Client: The target is a PPPDE domain-containing protein from Hypocreales, possibly just one domain of it: MPGETKYKIYVAVHKGDPVDFSKFRHTGLWCVPEDGSSHYYFHVKGLTGAFAFERRKNFDPTTSRTFAKKVRVGKTRHPLTSSELSRQMESVDVLNYDAEFNCQQWVDFALRTLYHAGYLTGEQYDTGLNGMIDATMEAEDEMLA

The starting design is a 63-residue minibinder: NPMTEKELYHEIFKADFYVRIALSMLKKARAESEEDDEEIDAMIEDAEFIDAILEAMLEELEQ

Structure prediction before any mutation:
């Protein structure tokens, strides 16, 4: 189908600033199309209680000064348009009424949304989520060293 | 007062997230152990079982 492509899905993990603790590490979902069309970075930005969804077209998070690690989730099972991908990510709840809600939990919700929509397998969701958690827990040591 | 189904879903979702963090920590502790440690192995198995239950609850709530 024209305009449809499979996306390679990554979780981008960024250092905390000014203090790099695991719970303050920022994460976002980086979707890279196989057909070389526009890639997208999805995340929530802001502070507790005031997070807002953001989509960044053609932003490569690995170029950020705070970039720590890229966690591969996998390739989408089926092709989709950038509009459908964006619709899926826009549908993810932003739970500002919960003081414990953060960008890492948003990425967890986003991955699960793709799993339930059939674009990721349960194994890809599980591996991606665990990889994100390991990266947040281990990247602190790497930066302090 | 009973939680709404959406509120319950969110609490279970958060619980699963924290269980996965605990698993990451336990597996690190096990990997750094110089000997067999049956207590750490048992804790990992219990946490994996709890995670499986939480995942099943999430699937049920999601239909």

How does it sit?

Consultant: The structures and outcomes here are all computed, with no binding measurements behind them. The binder's first helix lays F13, F17 and I21 against a helical target surface that includes F109, L129 and I133. Binder K14 pairs with target D98 and E100 in a loop, and binder R20 with target D126. From the second helix, E55, E59 and E62 surround the target's R112.

Client: What does the binder mutation F17L do?

Consultant: F17 touches target Q104, Q105, D108, L129, M132 and I133. The mutation is predicted to be tolerated, leaving the starting design as the incumbent, our best so far. Leucine keeps only Q105 and I133, but a new hydrogen bond from binder Y18 to target E100 may compensate.

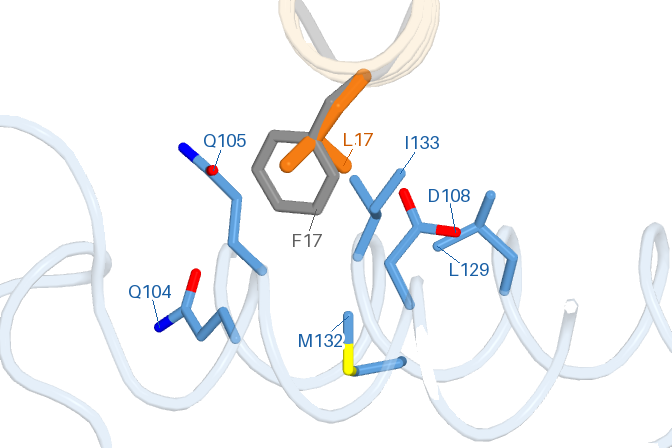
F17L beside target Q104, Q105, D108, L129, M132 and I133, with the old side chain gray, the new one orange and target residues blue. Here and below, any dashes link polar atoms that lie close in one sampled model; some don't hold up in repeat predictions, and the text doesn't count them.

Client: And L58Y with E62I?

Consultant: L58 rests against target R112, while E62 pairs with R112 and hydrogen-bonds to H116. The predicted effect is negative. No reliable pose emerges; added bulk or lost charge could be responsible.

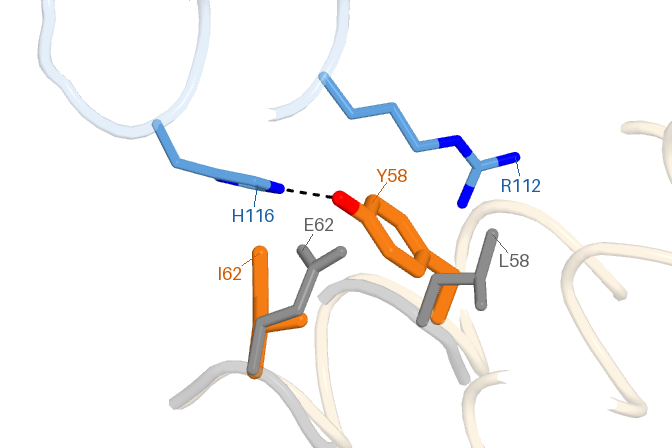
L58Y and E62I near target R112 and H116.

Client: What about K28R?

Consultant: K28, on the first helix, grazes target M137 and E138. The mutation is computed to be favorable, and this mutant becomes the incumbent. Arginine settles against M137, probably because its broad, flat tip offers more packing surface.

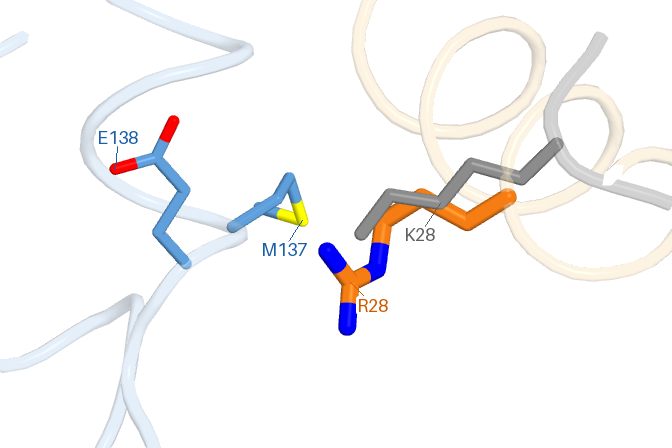
K28R beside target M137 and E138.

Client: How about F13Y with E62I?

Consultant: F13 nestles against target D108, F109 and R112, and E62 engages R112 and H116. The pair is predicted to be severely damaging. The binder has no dependable placement. Burying a hydroxyl may be costly, but neither mutation is tested alone.

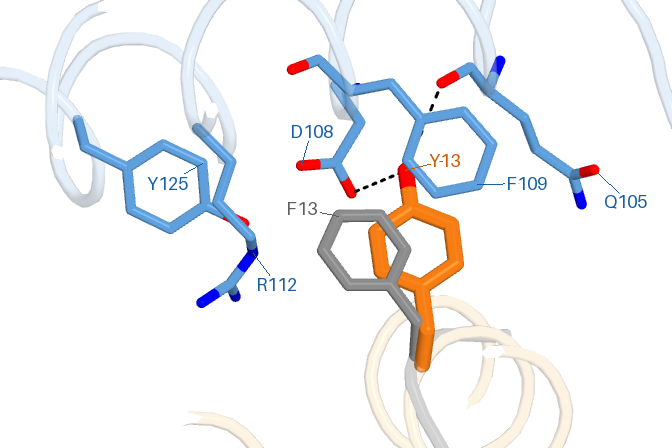
F13Y among target Q105, D108, F109, R112 and Y125.

Client: And S24L with E62Q?

Consultant: S24, on the first helix, hydrogen-bonds to target D134; E62 meets R112 and H116. The predicted effect is neutral, so the incumbent stays. Leucine trades the hydrogen bond for packing against N130 and I133, while glutamine keeps H116 but loses the salt bridge. Gains and losses may cancel.

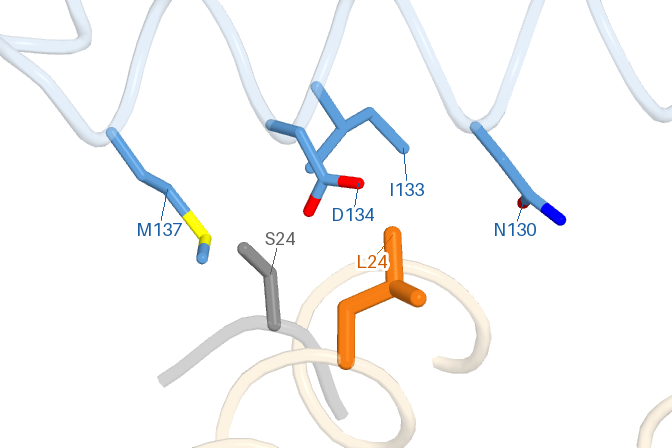
S24L near target N130, I133, D134 and M137.

Client: What happens with K14H and E62Y?

Consultant: K14 forms salt bridges with target D98 and E100, as E62 does with R112. The pair is predicted to be tolerated and is not carried forward. Histidine hydrogen-bonds to target D98 and Q105, and tyrosine leans on H116, perhaps offsetting the lost charge pairs.

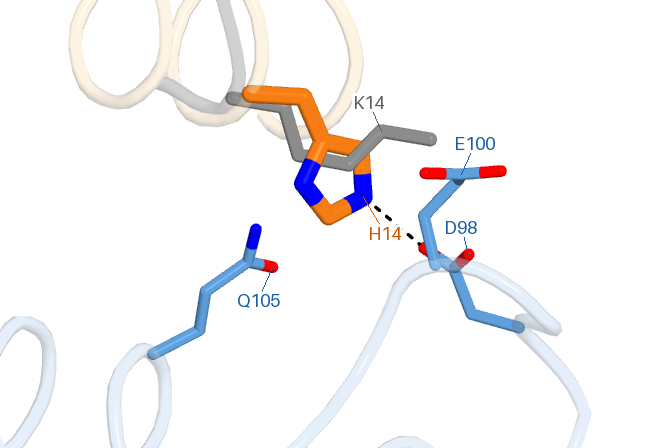
K14H beside target D98, E100 and Q105.

Client: What does R20G do?

Consultant: R20 pairs with target D126, hydrogen-bonds to N130 and lies across L129 and I133. The predicted effect is strongly negative, with no trustworthy pose. Glycine removes the side chain behind those contacts and may also loosen the helix.

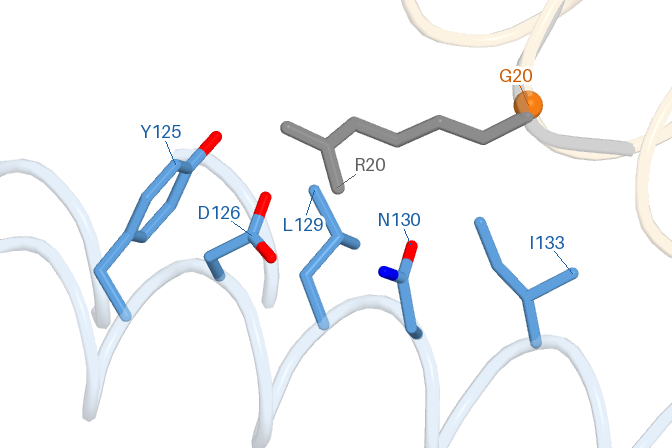
R20G, laid onto the earlier design's pose, near target D126, L129, N130 and I133.

Client: And R20L?

Consultant: This replaces the same arginine, with its polar links to target D126 and N130. It is computed to be highly unfavorable. The binder's position becomes uncertain. Leucine suits helices, so the missing reach and polar tip seem a likelier explanation than helix stability alone.

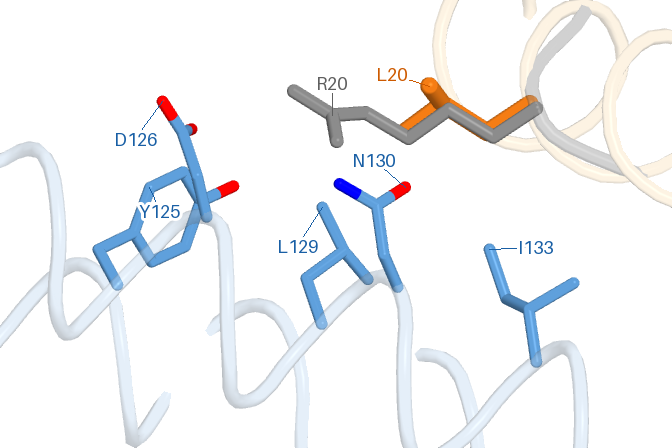
R20L near target D126, L129, N130 and I133.

Client: What about E62D?

Consultant: E62, near the binder's end, contacts target R112 and H116. Shortening it is predicted to be damaging. Aspartate keeps the same interactions, and binder Y9 gains a hydrogen bond to R112, so the contacts do not explain this result.

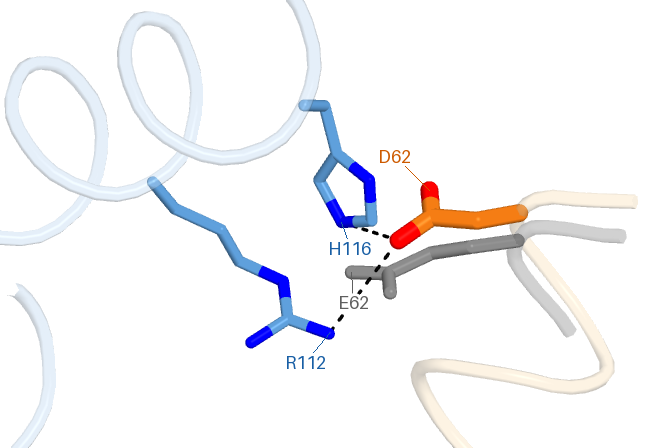
E62D beside target R112 and H116.

Client: How does L58W fare?

Consultant: L58 sits against target R112. The mutation is computed to be unfavorable. Tryptophan also reaches Y115 and H116, but binder E59 loses its salt bridge to R112, and binder K14 its packing against D98. The large ring may displace more useful contacts than it adds.

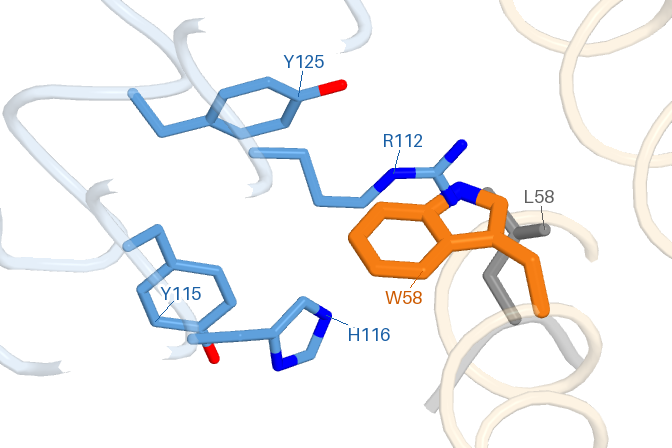
L58W among target R112, Y115, H116 and Y125.

Client: And F13M with E59D?

Consultant: F13 touches target D108, F109 and R112; E59 pairs with R112 and hydrogen-bonds to Y115. The combination is predicted to be advantageous, and both join K28R in the incumbent. Methionine keeps the ring's partners, aspartate keeps only the salt bridge, and binder H10 gains a hydrogen bond to target D93. Flexible methionine may fit more comfortably, though neither mutation can be credited separately.

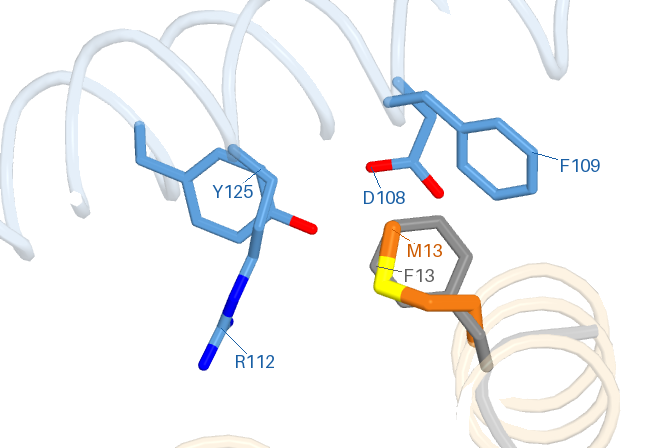
F13M among target D108, F109, R112 and Y125.

Client: What about R20E with E55K?

Consultant: R20 pairs with target D126, while E55 pairs with R112 and lies close to D126. The predicted effect is negative. E20 still rests on L129 and I133 but faces a like charge in D126. K55 now bridges to D126, possibly making up part of the loss.

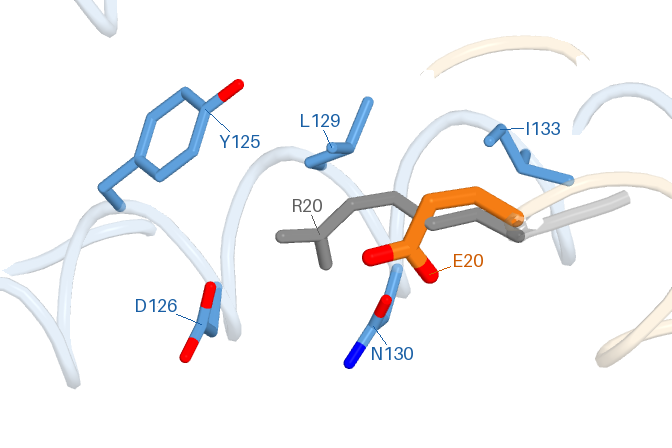
R20E near target Y125, D126, L129, N130 and I133.

Client: And R20Q?

Consultant: The incumbent's arginine still spans target D126, L129, N130 and I133. Glutamine is predicted to be very damaging. No convincing arrangement is found, suggesting that hydrogen-bonding ability cannot replace arginine's charge and length.

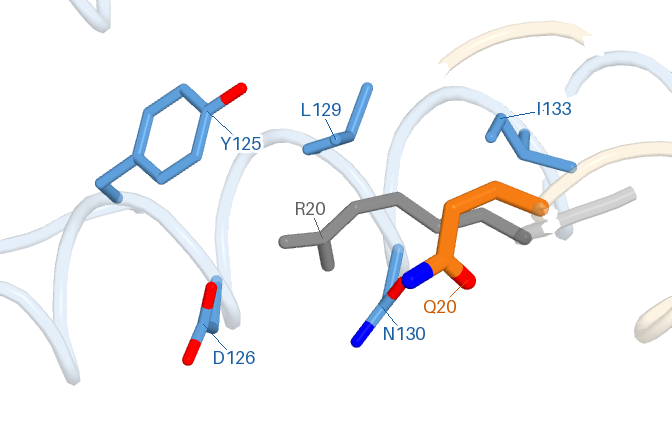
R20Q beside target D126, L129, N130 and I133.

Client: What does M13I do?

Consultant: M13 fits against target D108, F109 and R112. This mutation is computed to be unfavorable. Isoleucine loses D108, perhaps because its shorter, branched chain cannot reach as far as methionine or phenylalanine.

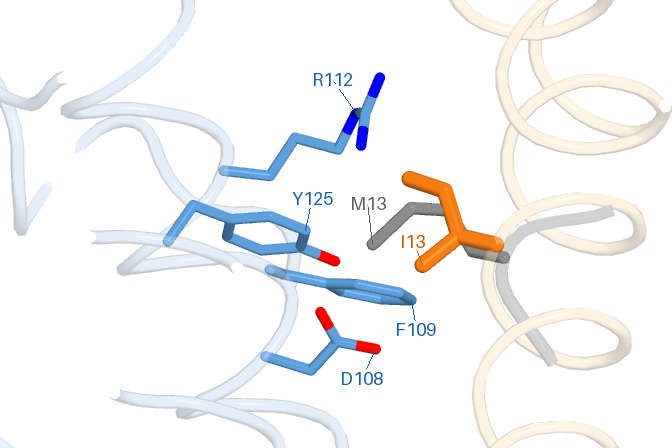
M13I among target D108, F109, R112 and Y125.

Client: How about K14M?

Consultant: K14 makes salt bridges to target D98 and E100. The predicted effect is positive, making this mutant the incumbent. Methionine lies against target E100, F101, Q105 and F109, and binder H10 gains a hydrogen bond to Y97. Although the loop is acidic, covering the nearby aromatic rings seems worth more than pairing charges.

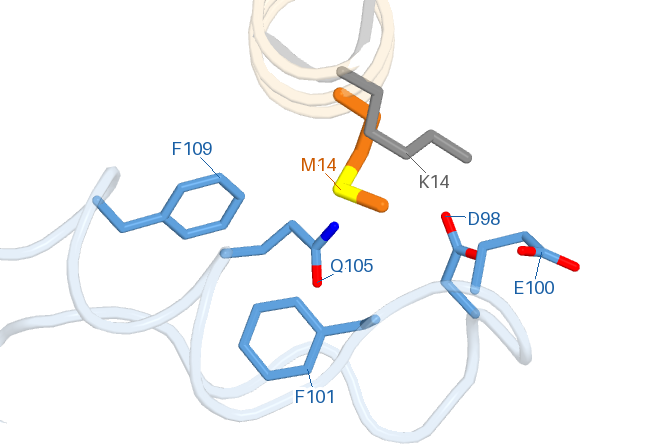
K14M among target D98, E100, F101, Q105 and F109.

Client: And R20Y?

Consultant: R20 retains its links to target D126 and N130 and its packing along L129 and I133. Tyrosine is computed to be strongly unfavorable. The pose is unresolved; an aromatic ring apparently cannot stand in for the long, positive side chain either.

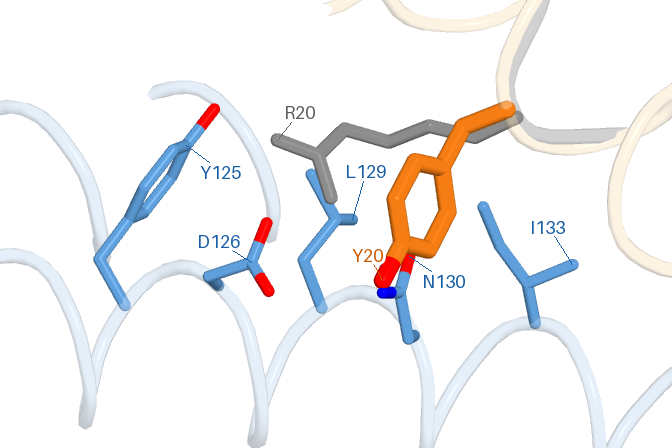
R20Y, laid onto the earlier design's pose, beside target D126, L129, N130 and I133.

Client: What about Y18D?

Consultant: In the incumbent, Y18 on the first helix hydrogen-bonds to target E100. The mutation is predicted to be advantageous and is carried forward. Aspartate makes no lasting target contact, but binder M14 now reaches L95. Removing the ring may let the helix settle, although the contacts leave the cause uncertain.

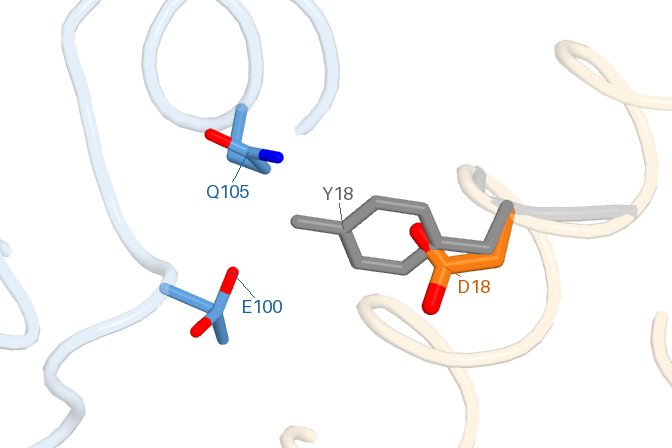
Y18D near target E100 and Q105.

Client: And Y9H with D16Y?

Consultant: Both lie on the first helix, where Y9 skims target R112 and D16 brushes Y125. The predicted effect is sharply negative, so the incumbent stands. H9 has no stable partner and Y16 presses against Y125. Meanwhile binder H10, M13 and R20 lose packing with target F109, D108 and I133, respectively. The pair may shift the helix out of its seat.

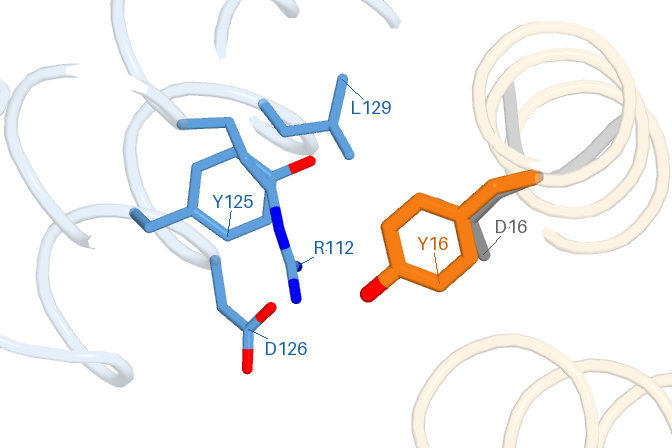
D16Y near target R112, Y125, D126 and L129.

Client: Which design comes out best overall?

Consultant: The one carrying F13M, K14M, Y18D, K28R and E59D, computed to be far more favorable than the start, with a confidently modelled interface: NPMTEKELYHEIMMADFDVRIALSMLKRARAESEEDDEEIDAMIEDAEFIDAILEAMLDELEQ

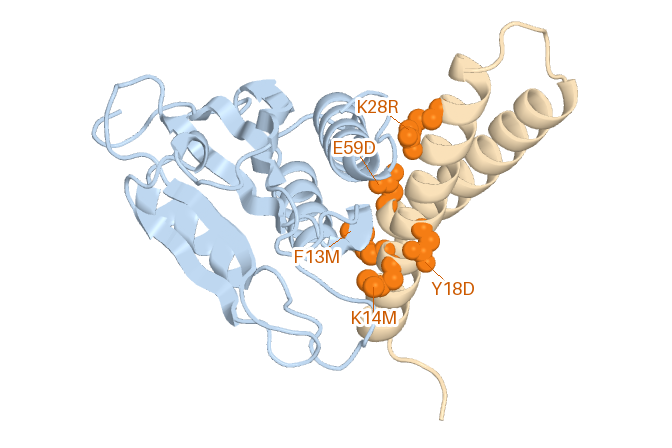
The final complex, with the target pale blue, the binder pale orange and side chains that differ from the start as orange spheres.

Client: So what does this target want from a binder?

Consultant: The predictions favor a first helix with a hydrophobic face: methionines at 13 and 14 around target F109, and F17 and I21 against target I133, with leucine tolerated at 17. Most clearly, they favor arginine at 20, whose stem covers target L129 and I133 while its tip meets D126 and N130. At the edges, binder H10 engages target D93 and Y97, arginine at 28 reaches target M137 and D141, and aspartate is preferred to tyrosine at 18.

On the second helix, they favor acidic residues at 55, 59 and 62 and leucine at 58, all around target R112, although glutamine or tyrosine at 62 is tolerated in double mutants. They argue against replacing R20, and against isoleucine at 13, tryptophan at 58 and aspartate at 62. The pairs containing E62I are also disfavored, as is Y9H with D16Y. Added bulk is best judged by the modelled contacts it disturbs as well as those it gains.